An aspartate sat on a helix beside a greasy patch of leucines and a methionine. That pairing of charge and grease marked the site on our target, the bacterial sensory transduction protein RegX3.

The target sequence was: MILLLDERQQEELAQYLLERTTKTRTETMCFHLKHNWKQDSPLTEFQEGDLYICLEYRRVIVHEQEIALTIKEFDILLLLIMNPNRVFTYEVIMDLVWNEDYTYYSRKAINNHVCNLRKKLKTEPGDPDYIKSVTGIGYKFALP

The starting binder, a nanobody, was: EVQLVESGGGLVQAGGSLRLSCVASGITYRLNFMAWYRQPPGNERDWVATIILGTLNYADSVKGRFTVSRDNAKNTLYLQMNSLEPEDTATYYCWDLRRWIWGQGTLVTVSS

Backbone model:
């Protein structure tokens, strides 16, 4: 069953989810602005556990807390969450996220961005490590 | 100024094929955040396919018949449409998910 909400109802639902969601049994609701061709554009949203991502607004929420990511941090997270458990090599990450050939310095750049990303995703001590390093190879998004 | 220009639409018989192009001009970042939509006559715009950081997704109604590809050297996104059906008749649009920009559309008409 598809539930269609007007703009006011969508805003009220989004605010409710941000303010009142319990930590252990959160009913997952995609927050988005929805409209047809004559109004606004559709949204691309992902939810995994307590992690929410909206591409069009470049918005990341963990445990009801909005997390500010840089452009590269966001794109790395998006790539990985879209392909859970797939290992992305440093070369592939450089190609897809930076649109650049892999060079001597690429691994350090990727590692620095992932390090910052992982810190930002850890909002509470019990939060999962969503992003796993595959030593010497690259990174993956780990499903719990 | 970024612009998206679709082309390649036209009249085709059922069972036929067409290849649509979407050329991005102006300030370009990677063709890694793009989508195809279509608007059947008198209806709302429907999602067709998305390419996000190399990951392709397709609407169920077009899976196995439509294929998205790109040529970054030409700043061009493609939609290969095979086994066309009259229900595929629509104006097809490309969409830039990062810049929120639509192209002007290209009409595809599939005759019985």

Nothing was tested at the bench, so all structures and binding effects here were model predictions. Numbering ran sequentially along each chain, without an antibody scheme.

At the start, the binder's CDR2 laid I52 and L53 against the target's L55, D75, L78, L79 and M82, while its CDR3 paired R98 with D75, that aspartate. Each mutant was compared with the template, the best design up to then.

I52V+W100R was a better predicted binder. The smaller valine kept the contacts with the target's L55, L78 and M82. In CDR3, arginine still lay against the target's E56 and Y57 and added a hydrogen bond to Y57; its charge plausibly suited the glutamate. The pose shifted, bringing binder W95, L97 and W102 new contacts with target P42, E56 and the D40 backbone, respectively, although R98 lost its salt bridge. Neither mutation could be credited alone, and both entered the template.

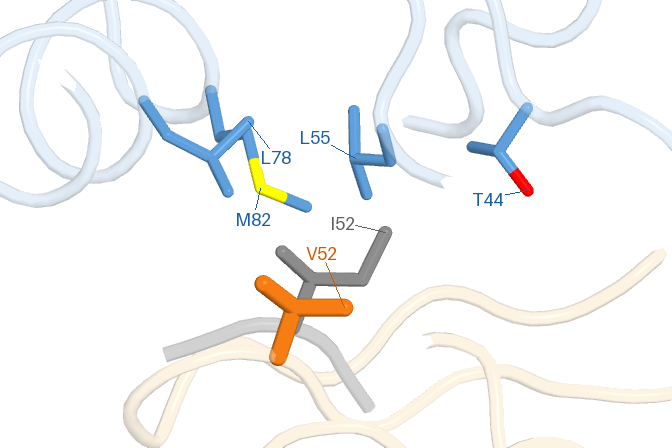
I52V beside target T44, L55, L78 and M82, with the old side chain gray, the new one orange and target residues blue. In every panel, a dashed line is a polar contact in that particular model; the description keeps to bonds found in a majority of the models.

L53P+L97M came out far behind in the prediction, with no reliable pose. Binder L53 had rested on the target's D75, L78 and L79, and L97 on its L55 and E56. Proline may have shortened that reach and strained CDR2, though methionine could have contributed.

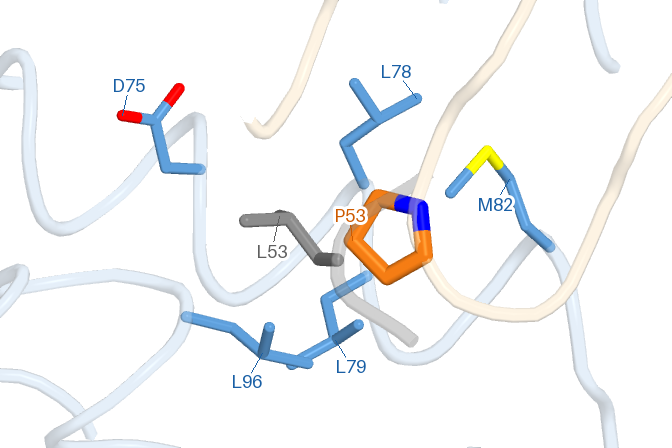
L53P with target D75, L78, L79, M82 and L96.

Y29L+G54W was a much poorer predicted binder and could not be placed with confidence. Binder Y29 had made no consistent contact, and G54 only grazed the target's L96. Tryptophan might have crowded that spot, but this pair could not establish it.

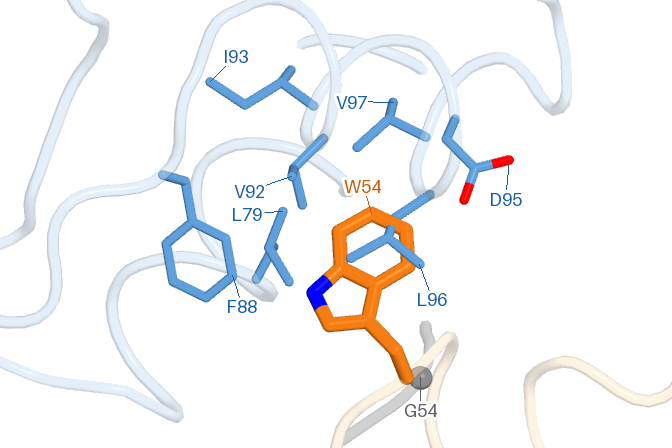
G54W, laid onto the template's pose, near target L79, F88, V92, I93, D95, L96 and V97.

F33Q+L97D was expected to be a far weaker binder, its pose uncertain. Binder F33 had only brushed the target's R58, D75 and L78, whereas L97 lay against its L55 and E56. Putting a carboxylate beside a leucine and a glutamate seemed the likelier problem.

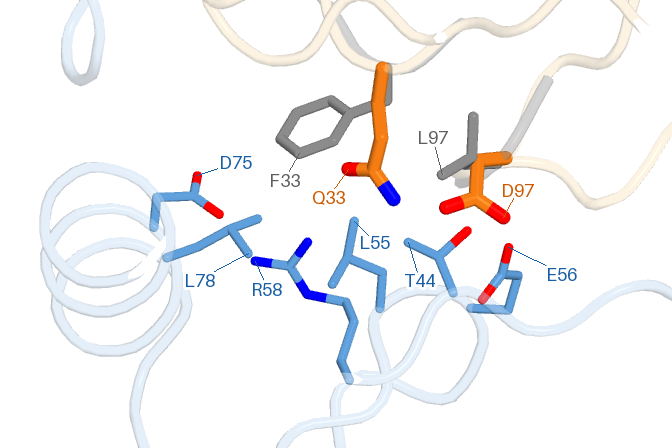
L97D and F33Q, laid onto the template's pose, with target T44, L55, E56, R58, D75 and L78.

V52K fell far behind in the prediction and left no trustworthy pose. Valine, like isoleucine before it, had nestled against the target's L55, L78 and M82. Lysine presumably brought too much length and an unpaired charge to that nonpolar patch.

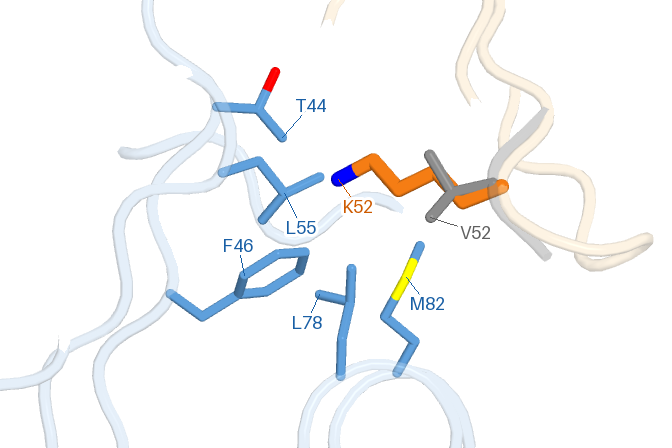
V52K, laid onto the template's pose, among target T44, F46, L55, L78 and M82.

R30A+R100I made a much poorer predicted binder. Alanine settled against the target's N99, which R30 had scarcely reached, but isoleucine lost R100's hold on target E56 and Y57. The pose moved, and the contacts that binder W95, L97 and W102 had gained earlier disappeared. This suggested that R100 helped seat CDR3.

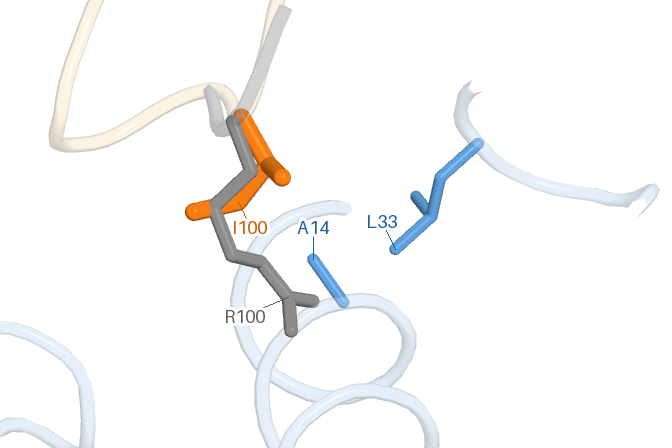
R100I, with the old binder laid onto the new pose, and target A14 and L33.

L53V+R100D came out well behind, and the prediction gave no dependable pose. Valine offered less reach toward the target's L78 and L79, while aspartate reversed the charge facing its E56. Either could have been responsible.

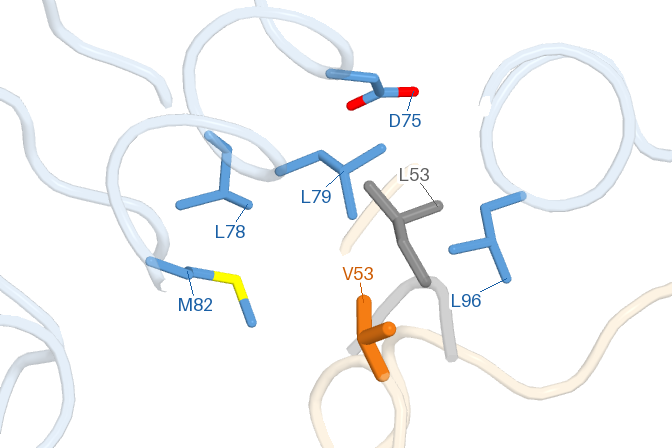
L53V with target D75, L78, L79, M82 and L96.

L53A was expected to be a much weaker binder, again without a credible pose. This mutation stood alone, so the leucine itself mattered, probably because a methyl group could not cover the target's D75, L78 and L79.

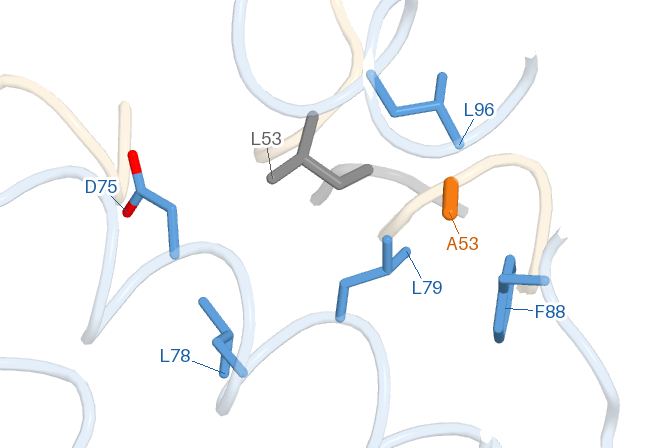
L53A with target D75, L78, L79, F88 and L96.

Y29I+L53I was a far poorer predicted binder, with its placement unresolved. Isoleucine matched leucine's size but branched closer to the backbone, so the target's L78 and L79 may have needed leucine's particular shape. Losing binder Y29, despite its lack of steady contact, remained another possible cause.

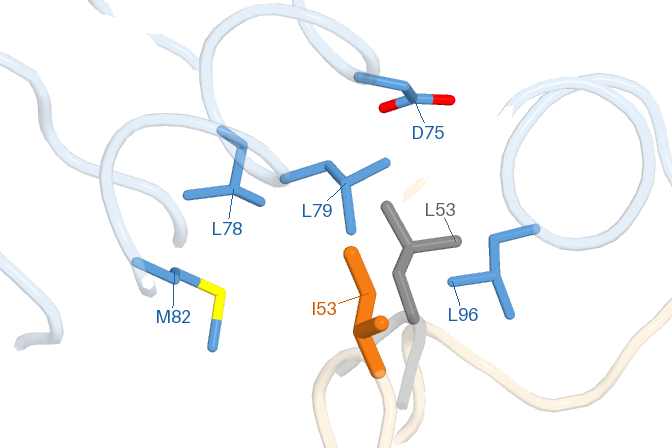
L53I with target D75, L78, L79, M82 and L96.

With Y29L+R100H, the prediction put the mutant far behind and settled on no pose. Histidine, shorter and mostly neutral, was probably a poor substitute for arginine against the target's E56 and Y57, although Y29L clouded the attribution.

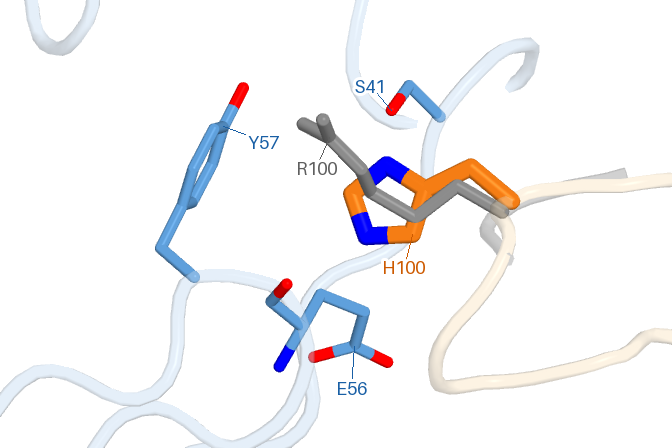
R100H, laid onto the template's pose, with target S41, E56 and Y57.

G54W by itself was a much poorer predicted binder and lacked a reliable pose. Replacing the glycine beside the target's L96 was therefore enough, without any change at binder Y29.

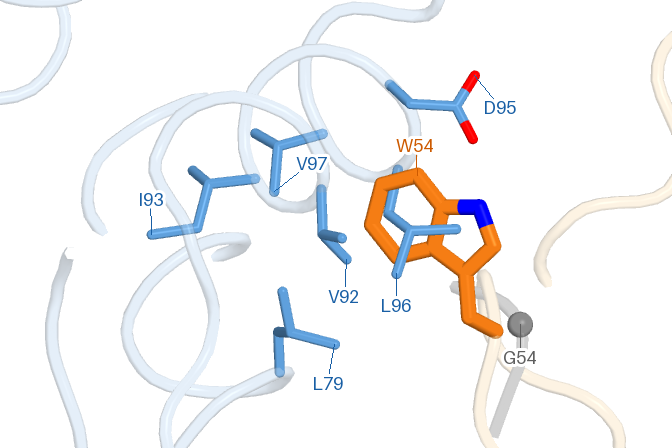
G54W, laid onto the template's pose, near target L79, V92, I93, D95, L96 and V97.

G54L also landed far behind in the prediction, with no convincing pose. Even leucine, a natural partner for the target's L96, was not tolerated. CDR2 likely needed glycine's small size or its backbone freedom.

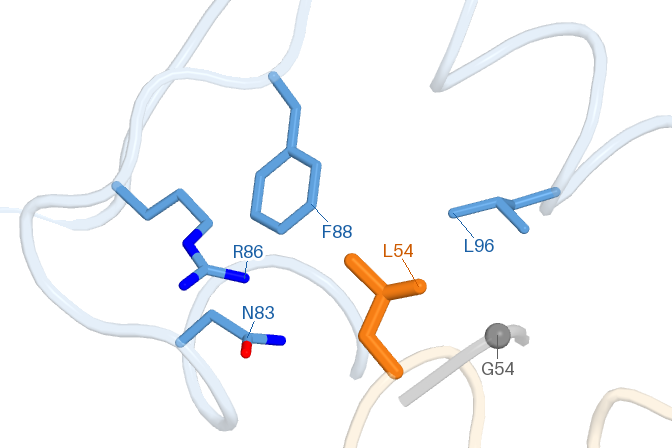
G54L with target N83, R86, F88 and L96.

Y29H+T55S was expected to be a considerably weaker binder. Histidine, like tyrosine, found no steady partner. Serine kept the hydrogen bond to the target's N83 but lost the contact with its M82, and binder L97 left target E56 as the pose shifted. Threonine's methyl group may have mattered, though neither mutation was isolated.

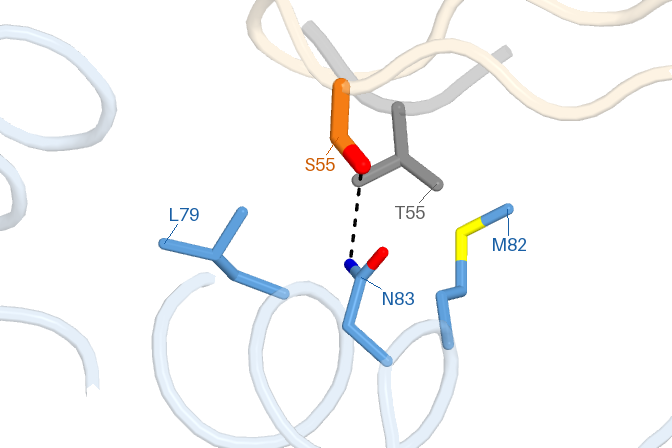
T55S with target L79, M82 and N83.

L56I came out ahead in the prediction and joined the template. Neither side chain at this CDR2 position touched the target consistently. The pose shifted, but the contacts did not explain the gain.

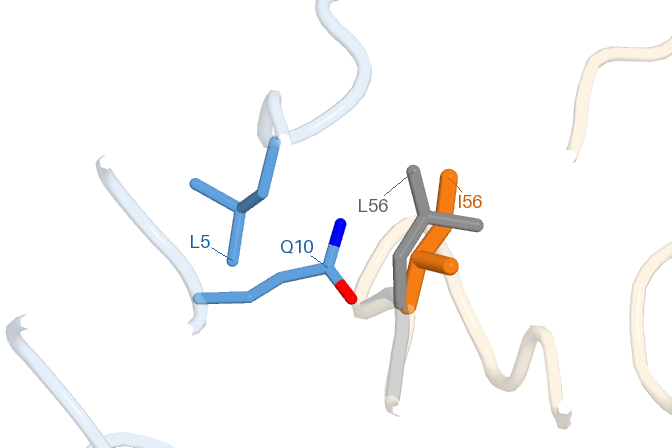
L56I, with the old binder laid onto the new pose, and target L5 and Q10.

T55I+Y58N was a poorer predicted binder. Isoleucine, lacking a hydroxyl, traded the target's M82 and the hydrogen bond to its N83 for contact with its F88 and L96. Binder position 58 had no steady contact either way. In the shifted pose, binder L53 lost target L78 and W95 lost its hydrogen bond to target E56, suggesting that threonine had helped keep the binder aligned.

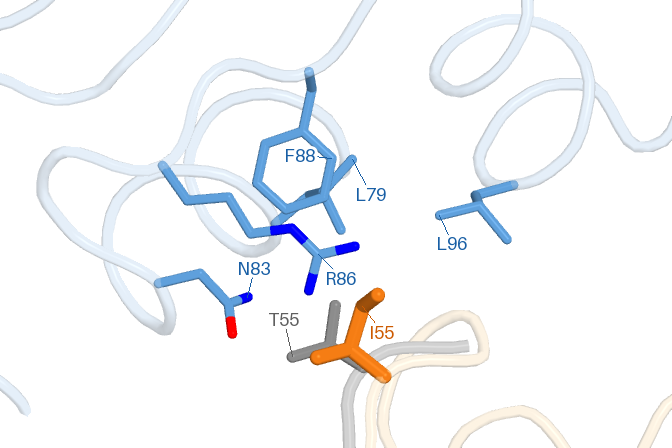
T55I, with the old binder laid onto the new pose, and target L79, N83, R86, F88 and L96.

F33D+N57K was expected to be a stronger binder and became the template. Binder position 33 gave up the target's L78 and now just reached its R58, a plausible charge match. Lysine, like asparagine, only skimmed target M82. As the pose shifted, binder R98 regained its salt bridge to target D75, while R30 lost target N99. Aspartate may have eased the repulsion between binder R98 and target R58, but the two mutations were never separated.

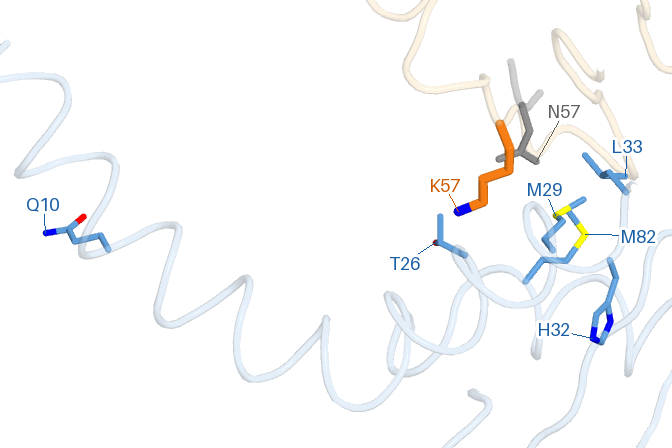
N57K with target Q10, T26, M29, H32, L33 and M82.

That mutant was the best overall, carrying F33D+I52V+L56I+N57K+W100R. It was a far better predicted binder than the starting design, with a confidently modelled interface.

Its sequence was: EVQLVESGGGLVQAGGSLRLSCVASGITYRLNDMAWYRQPPGNERDWVATIVLGTIKYADSVKGRFTVSRDNAKNTLYLQMNSLEPEDTATYYCWDLRRRIWGQGTLVTVSS

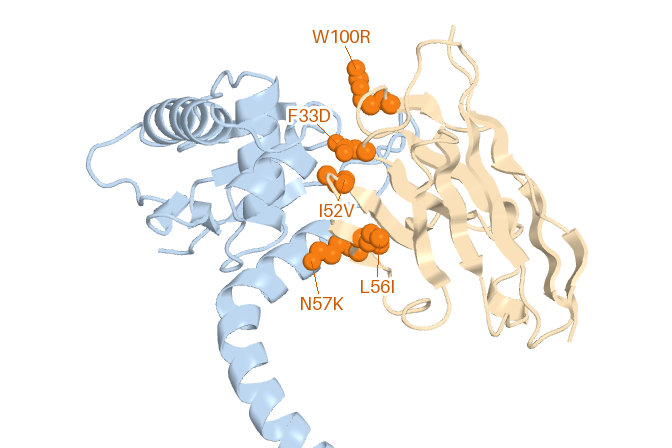
The final complex, with the target pale blue, the binder pale orange and side chains that differ from the start as orange spheres.

So what did this target want? In CDR2, the predictions favored a compact nonpolar residue at 52 against the target's L78 and M82, leucine at 53 over its D75, L78 and L79, and glycine at 54. At 55 they favored threonine, which both touched target M82 and hydrogen-bonded to N83.

In CDR3, the favored design set L97 against the target's L55 and E56, R98 against its D75, and R100 against its E56 and Y57, though those choices were never tested singly. Binder Y37, W95 and W102 supplied aromatic cover for target P42, and position 33 did not need a ring. The predictions argued against lysine at binder position 52, trimming 53 and adding bulk at 54, and more tentatively against acids facing target E56 or replacing binder Y29.